Designing a minibinder against a pathogenicity island protein

The site on this pathogenicity island protein poses a mixed chemical problem: a binder must cover exposed hydrophobic side chains while satisfying the backbone groups and charges beside them. Effects on binding are judged here from a model of the interface, so all structures and outcomes are computed, not measured.

The target sequence is MNKEEIKKIVVDYINKNESASYAELQWLFEKKGYDYKGKLLSCSDVCEHVVFWSGWNAEAFDLMTELLHEGVAYREPAHPLRYLMDGAALTLPKVQRAVQYKTDHWAPVVFVKGLDPELMTSQVKIKAEGTE

The starting binder sequence is MSASEILDDIVMGIIRALAAAAGEPNELQYRISKEQLEAVAGIIRILKFAPEKIPDESAEELAKFVPGDTTKEITENSVVTADDDN

Computed backbone of the complex, before any changes:
């Protein structure tokens, strides 16, 4: 299965289910026979020690970043209980505070369908300030 | 420690205990077996009720990290030890 085929399946899954965890998507990849496995971590661009997920290759992580950039889905904090229920989780300490961590910590997230409401709010605020 | 932080610690503690019981205490990602999920199903039912009653106080803090991402390679620094805390 190639990237474009699995990307469509992921988009359809998120739209149908309203949201998806990395664990759900990992099981979806396995069910469809998509080769996702690798040696990478996805982490926040604000702090390299804030880890969203592990064990995927570049193509699989890039697929999810593409969905964010295309406005198809956005990332939102999730409770680690979602991941326990979804059948896979990271064992790292959980992120509790917005600080620059010195060691890897897990920030559990989900992909929610649609545009990030906070991004829309920020764009409106920028326009209002720029009219001065 | 808030009730939200205690709930998080309980859930993370369950995940790590399951990994240790499976002989995989050092795995960065742990895959929870169907048998393990069945064994803790009662606890999960109780914990699913708790988030509706306890606001997730860390969500606003986590949200500050969430918009952008990058990738890095898995290293020994990705594994937490008792000697190395933040």
């Amino acid at each position: 299965m190639n990237k474009e085929e699995i990307k469509k399946i992921v988009v359809d899954y998120i739209n149908k289910n309203e949201s998806a965890s990395y664990a759900e998507l990992q099981w979806l990849f396995e069910k469809k026979g998509y080769d996702y496995k690798g040696k990478l971590l996805s982490c926040s661009d604000v702090c390299e020690h804030v880890v969203f997920w592990s064990g995927w290759n570049a193509e699989a992580f890039d697929l999810m970043t593409e969905l964010l950039h295309e406005g198809v889905a956005y990332r939102e904090p999730a409770h680690p209980l979602r991941y326990l229920m979804d059948g896979a989780a990271l064992t790292l300490p959980k992120v509790q505070r917005a600080v620059q961590y010195k060691t890897d910590h897990w920030a559990p997230v989900v992909f929610v369908k649609g545009l990030d409401p906070e991004l829309m709010t920020s764009q409106v605020k920028i326009k209002a300030e720029g009219t001065e | 420690m808030s009730a939200s932080e205690i709930l998080d610690d309980i859930v993370m503690g369950i995940i790590r205990a399951l990994a240790a019981a499976a002989g995989e205490p050092n795995e960065l990602q742990y895959r929870i077996s169907k048998e393990q999920l069945e064994a803790v199903a009662g606890i999960i039912r109780i914990l699913k009720f708790a988030p509706e009653k306890i606001p997730d106080e860390s969500a606003e803090e986590l949200a500050k990290f969430v918009p952008g991402d990058t990738t890095k390679e898995i290293t020994e620094n990705s594994v937490v030890t008792a000697d190395d805390d933040n």

The binder meets the site with three helices, two strands and their loops. Each variant is built on, and compared with, the template, meaning the best design so far. Residues belong to the binder unless assigned to the target.

The I15E, Y30F, R31E variant should bind far less tightly than the template. In the first helix, Glu15 brings charge against target Leu84 and loses isoleucine's contact with target Ala89. In the first strand, Phe30 gains packing, but Glu31 gives up arginine's salt bridge to target Glu30. Either new carboxylate could be responsible.

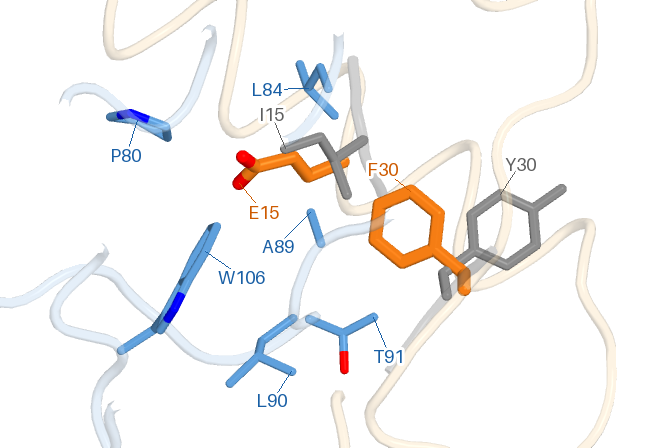
Y30F and I15E near target Leu84, Ala89 and Leu90, with old side chains gray, new ones orange and target residues blue. Throughout, dashed lines are the polar contacts of just the one model drawn; only those that persist from model to model count as bonds in the text.

Predicted binding under I32R and K72F is severely impaired. Loop residue 32 keeps its backbone hydrogen bond to target Gly87, but both it and Leu37 lose their packing on target Leu84. In the second strand, Phe72 cannot reproduce lysine's salt bridge to target Asp104 or its hydrogen bond to the target's Glu48 backbone.

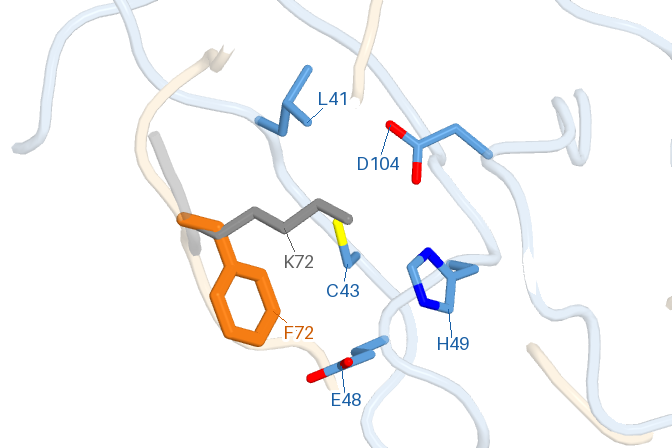
K72F beside target Leu41, Cys43, Glu48 and Asp104.

In the model, the F65L, G68V variant is a weaker binder. Phe65, in the third helix, sits among target Val46, Cys47, Val50, Val95 and Tyr101, whereas leucine finds no lasting contact. Loop residue 68 loses its backbone hydrogen bond to target Asp45, perhaps because valine lacks glycine's conformational freedom.

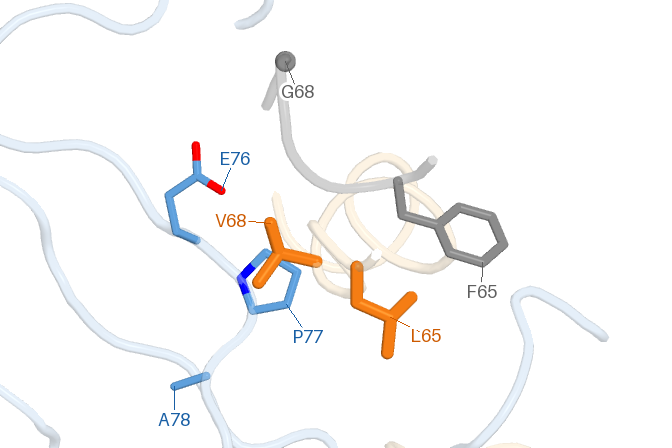
F65L and G68V near target Glu76, Pro77 and Ala78, with the old binder laid onto the new pose.

The L18Y, I32N variant is expected to bind much less tightly. Tyr18 reaches target Leu84 from the first helix, but Asn32 trades packing on that leucine for a hydrogen bond to its backbone. Leu37 and Ile44 also lose it. Both polar replacements of Ile32 thus accompany large losses, suggesting a need for hydrophobic cover, although neither is tested alone.

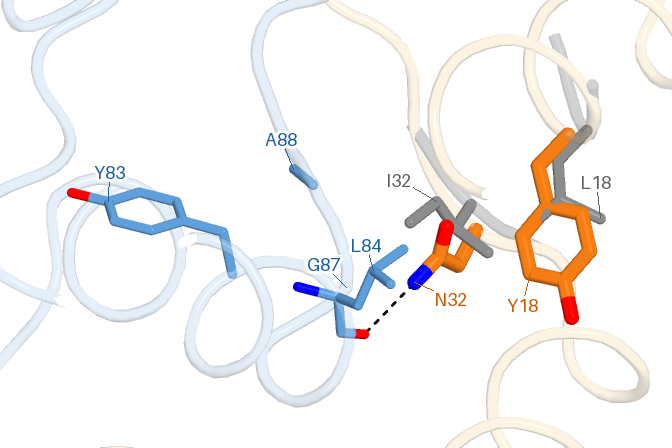
I32N and L18Y around target Leu84 and Gly87.

Modelled binding under E61L, D69Y and S78P is strongly impaired. Leu61, in the third helix, cannot make glutamate's hydrogen bond to the target's Ala98 backbone. Tyr69, in the second strand, gains packing but forfeits a salt bridge to target Arg75, and loop residue Pro78 loses serine's hydrogen bond to target Asp104.

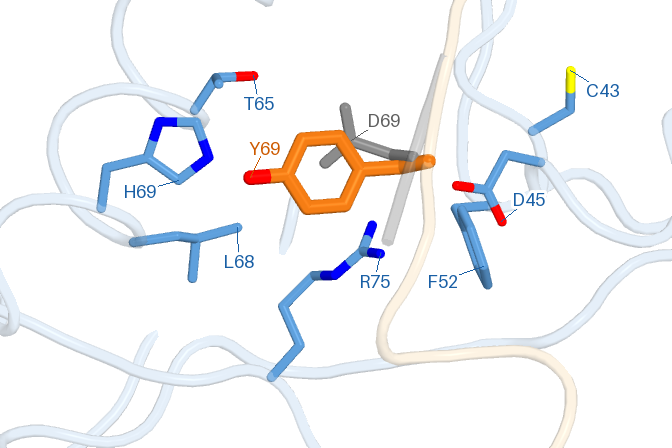
D69Y among target Phe52, Thr65, Leu68, His69 and Arg75.

The Q29M, L62T variant is predicted to be improved. In the first strand, Met29 sheds glutamine's hydrogen bonds but still lies against target Trp53 and Leu90, which plausibly suit a nonpolar chain. In the third helix, the smaller Thr62 keeps target Pro77 and Val95 but loses Ala107, while neighbouring Ala63 now reaches that proline. Their shares cannot be separated, and both changes enter the template.

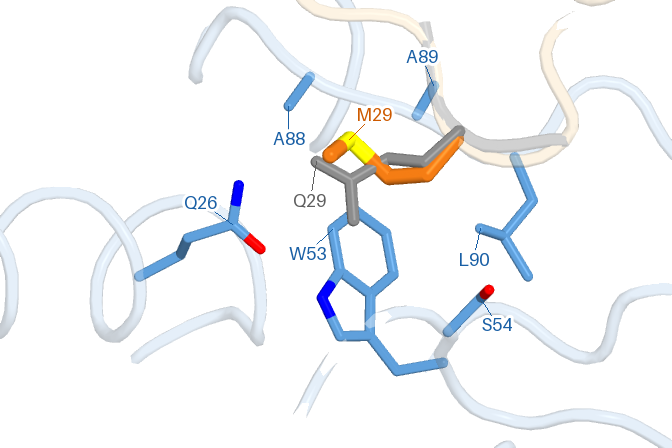
Q29M beside target Gln26, Trp53 and Leu90.

The I14V, E61L, F65Y variant should bind less tightly than the new template. Val14 still touches target Leu84, and Tyr65 keeps most of the ring's contacts while adding a hydrogen bond to the target's Val99 backbone. Leu61 again loses the bond to target Ala98, so the tyrosine need not be the cause.

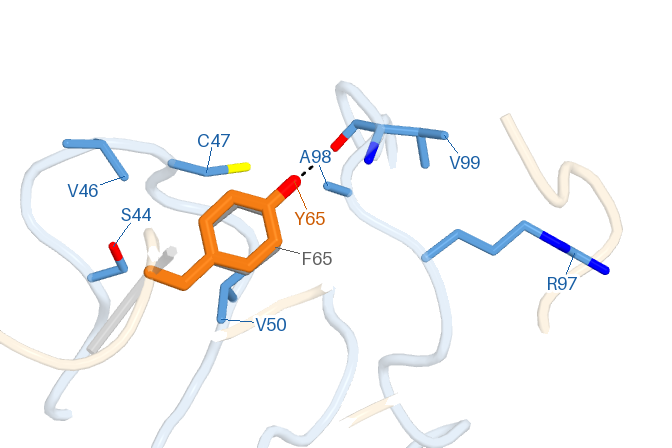
F65Y among target Val46, Cys47, Val50 and Val99.

Under P25E and L28P, computed binding is preserved. Both lie in the loop before the first strand, where Glu25 only grazes the target. Pro28 loses leucine's packing on target Ser54 and Leu92 but retains the backbone bonds to target Thr91, which may matter more. The template stands.

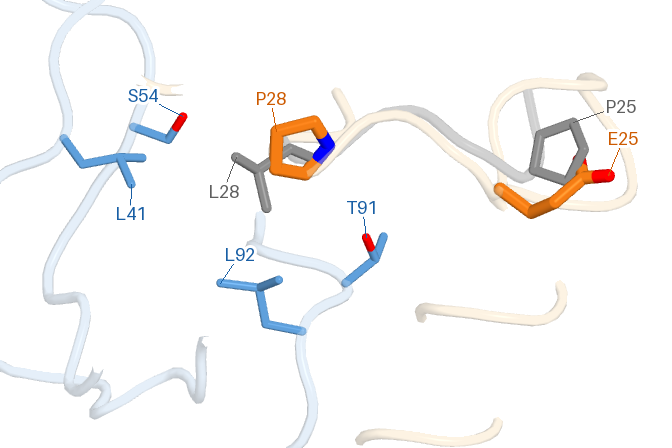
L28P and P25E near target Ser54, Thr91 and Leu92.

The L18S, E61D, K64G variant is markedly weaker in the prediction. Ser18 gives up only a marginal contact. The shorter Asp61 keeps its charge but loses the hydrogen bond to target Ala98, and Gly64 removes packing on that same residue. Glycine may also loosen the helix carrying Phe65.

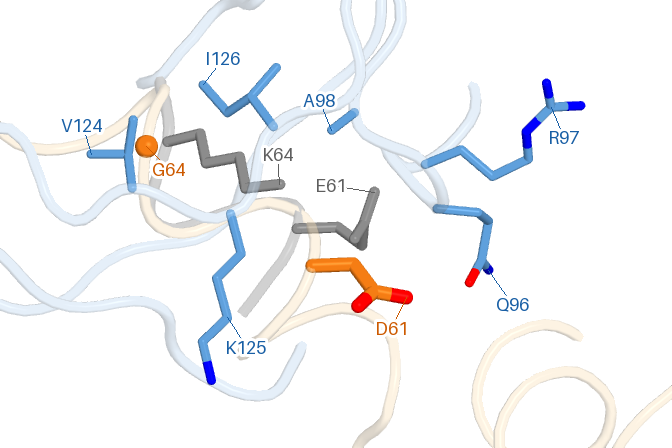
E61D and K64G near target Gln96, Arg97 and Ala98.

The L28Y, D84F variant should bind about as well as the template. Tyr28 adds contact with target Leu41 and a hydrogen bond to target Asp104, while Ser78 loses its own bond to that aspartate. Phe84, in the tail, leaves target Pro93. The gains and losses may cancel, and neither change is kept.

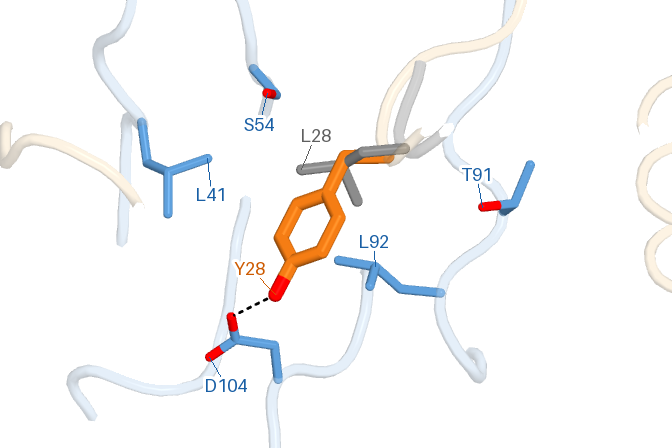
L28Y among target Leu41, Leu92 and Asp104.

Predicted binding under E5P and D69N is impaired. Asn69 replaces the salt bridge to target Arg75 with a neutral hydrogen bond. Position 5 makes little contact, but proline may distort the first helix, where Asp8 loses its hydrogen bond to target Gln96.

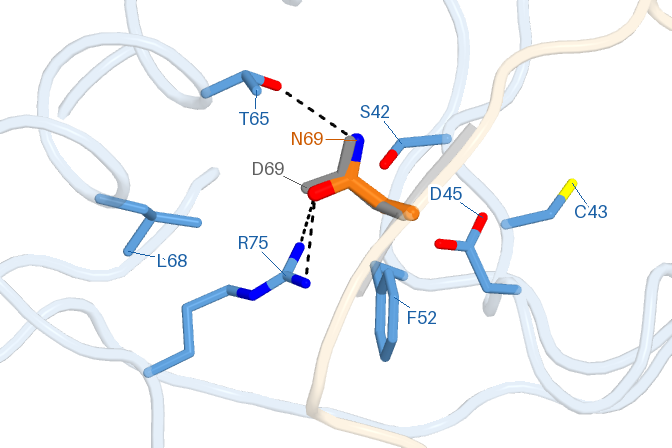
D69N beside target Phe52, Thr65 and Arg75.

The R31K, D69S, N86P variant is essentially unchanged in modelled affinity and is not adopted. Lys31 maintains the salt bridge to target Glu30, and terminal Pro86 loses only glancing contacts. Ser69 hydrogen bonds to target Arg75 without a charge, so the missing salt bridge seems insufficient to explain the losses with tyrosine or asparagine here.

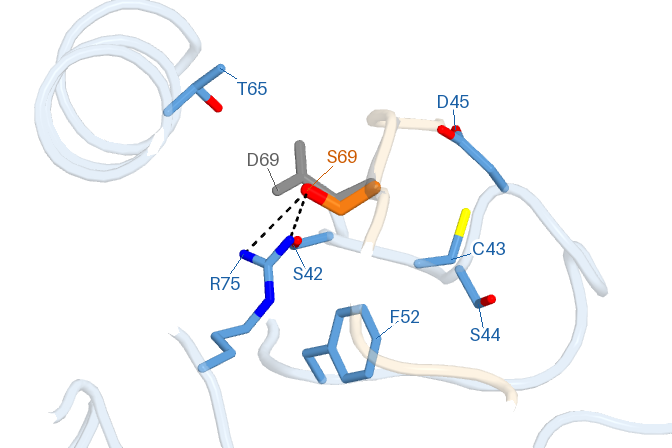
D69S near target Phe52 and Arg75.

The L28Q, I44T, E61Q variant is expected to match the template, which stays. Gln28 adds a hydrogen bond to target Ser54, and Thr44, in the second helix, still packs on target Leu84. Unlike leucine or aspartate, Gln61 retains the bond to target Ala98, suggesting that reach and polarity count for more than charge.

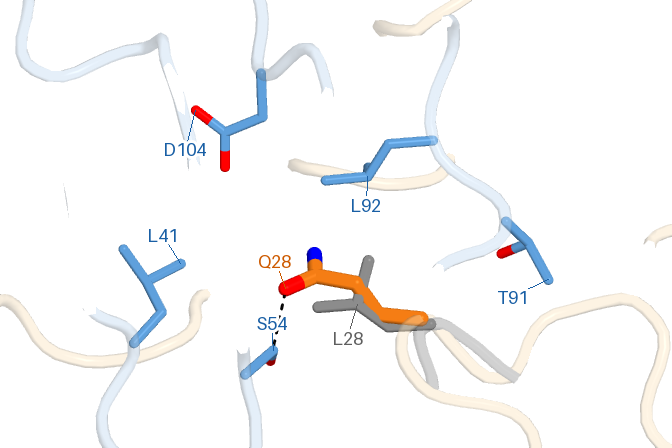
L28Q beside target Ser54, Thr91 and Leu92.

Computed binding is preserved under L37H and E73D, and neither is retained. In the second helix, His37 exchanges packing on target Leu84 for hydrogen bonds to the target's Leu84 and Met85 backbone, apparently an even trade. Strand residue 73 is peripheral at either length.

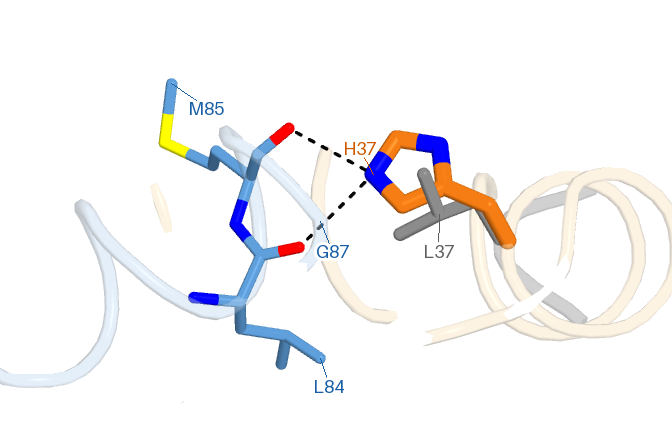
L37H near target Leu84, Met85 and Gly87.

The E27S, V66T, T71V variant is unchanged in predicted affinity, leaving the template in place. Loop residue 27 binds target Thr91 through its backbone, which serine also supplies. Valine and threonine are similar in shape, so Thr66 still packs on target Arg75 and Pro77, and Val71 on target Leu40 and Phe61.

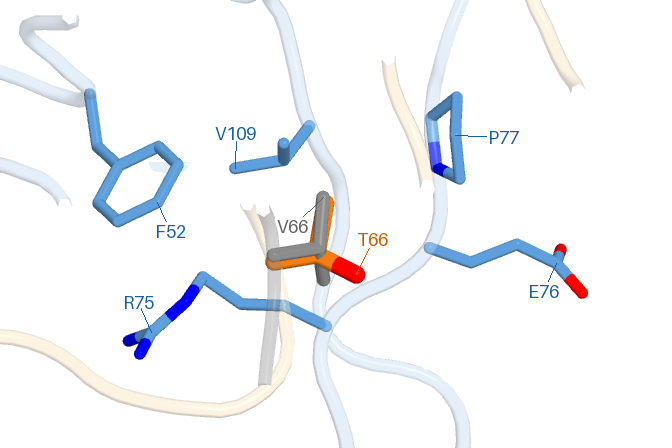
V66T beside target Arg75 and Pro77.

The L28P, P51K, D83N variant should bind more tightly than the template. Pro28 keeps a backbone bond to target Thr91, and Asn83 makes no lasting contact. In the second helix, Lys51 packs on target His79 and Leu81, where proline only brushed the histidine, and Lys48 also reaches that leucine. Since L28P was neutral alongside P25E, P51K is the likeliest contributor, though it is not isolated. All three changes are kept.

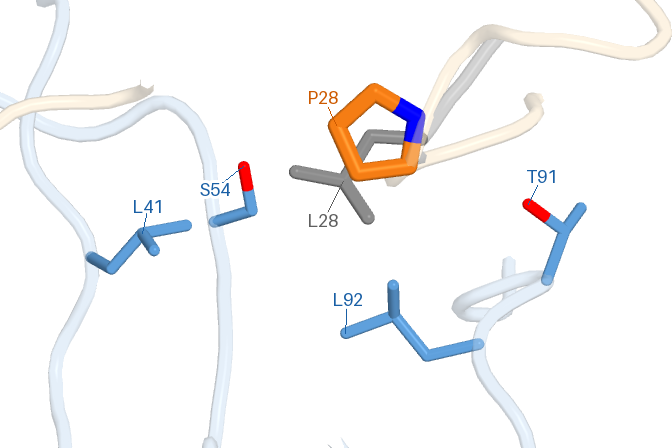
L28P near target Ser54, Thr91 and Leu92.

The best design overall carries L28P, Q29M, P51K, T62 in place of leucine (L62T) and D83N. It has a confidently modelled interface and is predicted to bind more tightly than the starting design.

Its sequence is MSASEILDDIVMGIIRALAAAAGEPNEPMYRISKEQLEAVAGIIRILKFAKEKIPDESAEETAKFVPGDTTKEITENSVVTANDDN

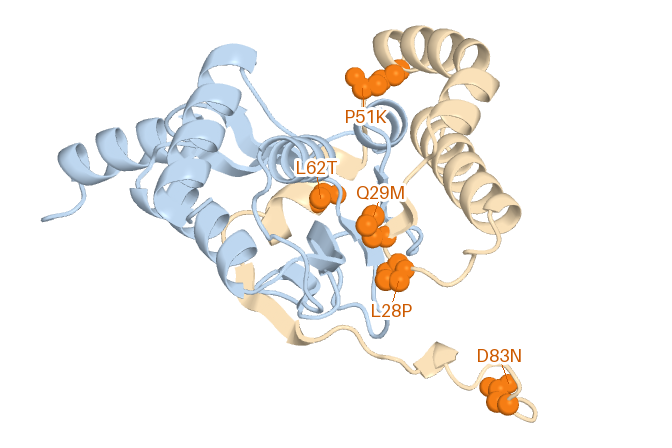
The final complex, with the target pale blue, the binder pale orange and side chains that differ from the start as orange spheres.

The predictions favor hydrophobic cover for the target's Pro80, Leu81, Leu84 and Met85, supplied by Val11, Met12, Ile15, Ile32 and the second helix, with long side chains at 48 and 51. They also favor methionine at 29 against target Trp53 and Leu90, together with threonine at 62, and phenylalanine at 65 among the target's valines. Backbone pairing along the target's Gly87 to Thr91 and Lys39 to Asp45 runs through the interface. Among polar contacts, the favored designs keep a positive residue at 31, lysine at 72, and glutamate or glutamine at 61. Positions 28 and 37 appear tolerant.

The predictions argue against polar residues at 15 or 32, an acid at 31, leucine or aspartate at 61, an aromatic ring at 69 or 72, replacing Phe65 or Gly68, and proline at 5 or glycine at 64 within the helices. Each warning rests on changes made in combination, so it marks a risk and leaves the individual cause open.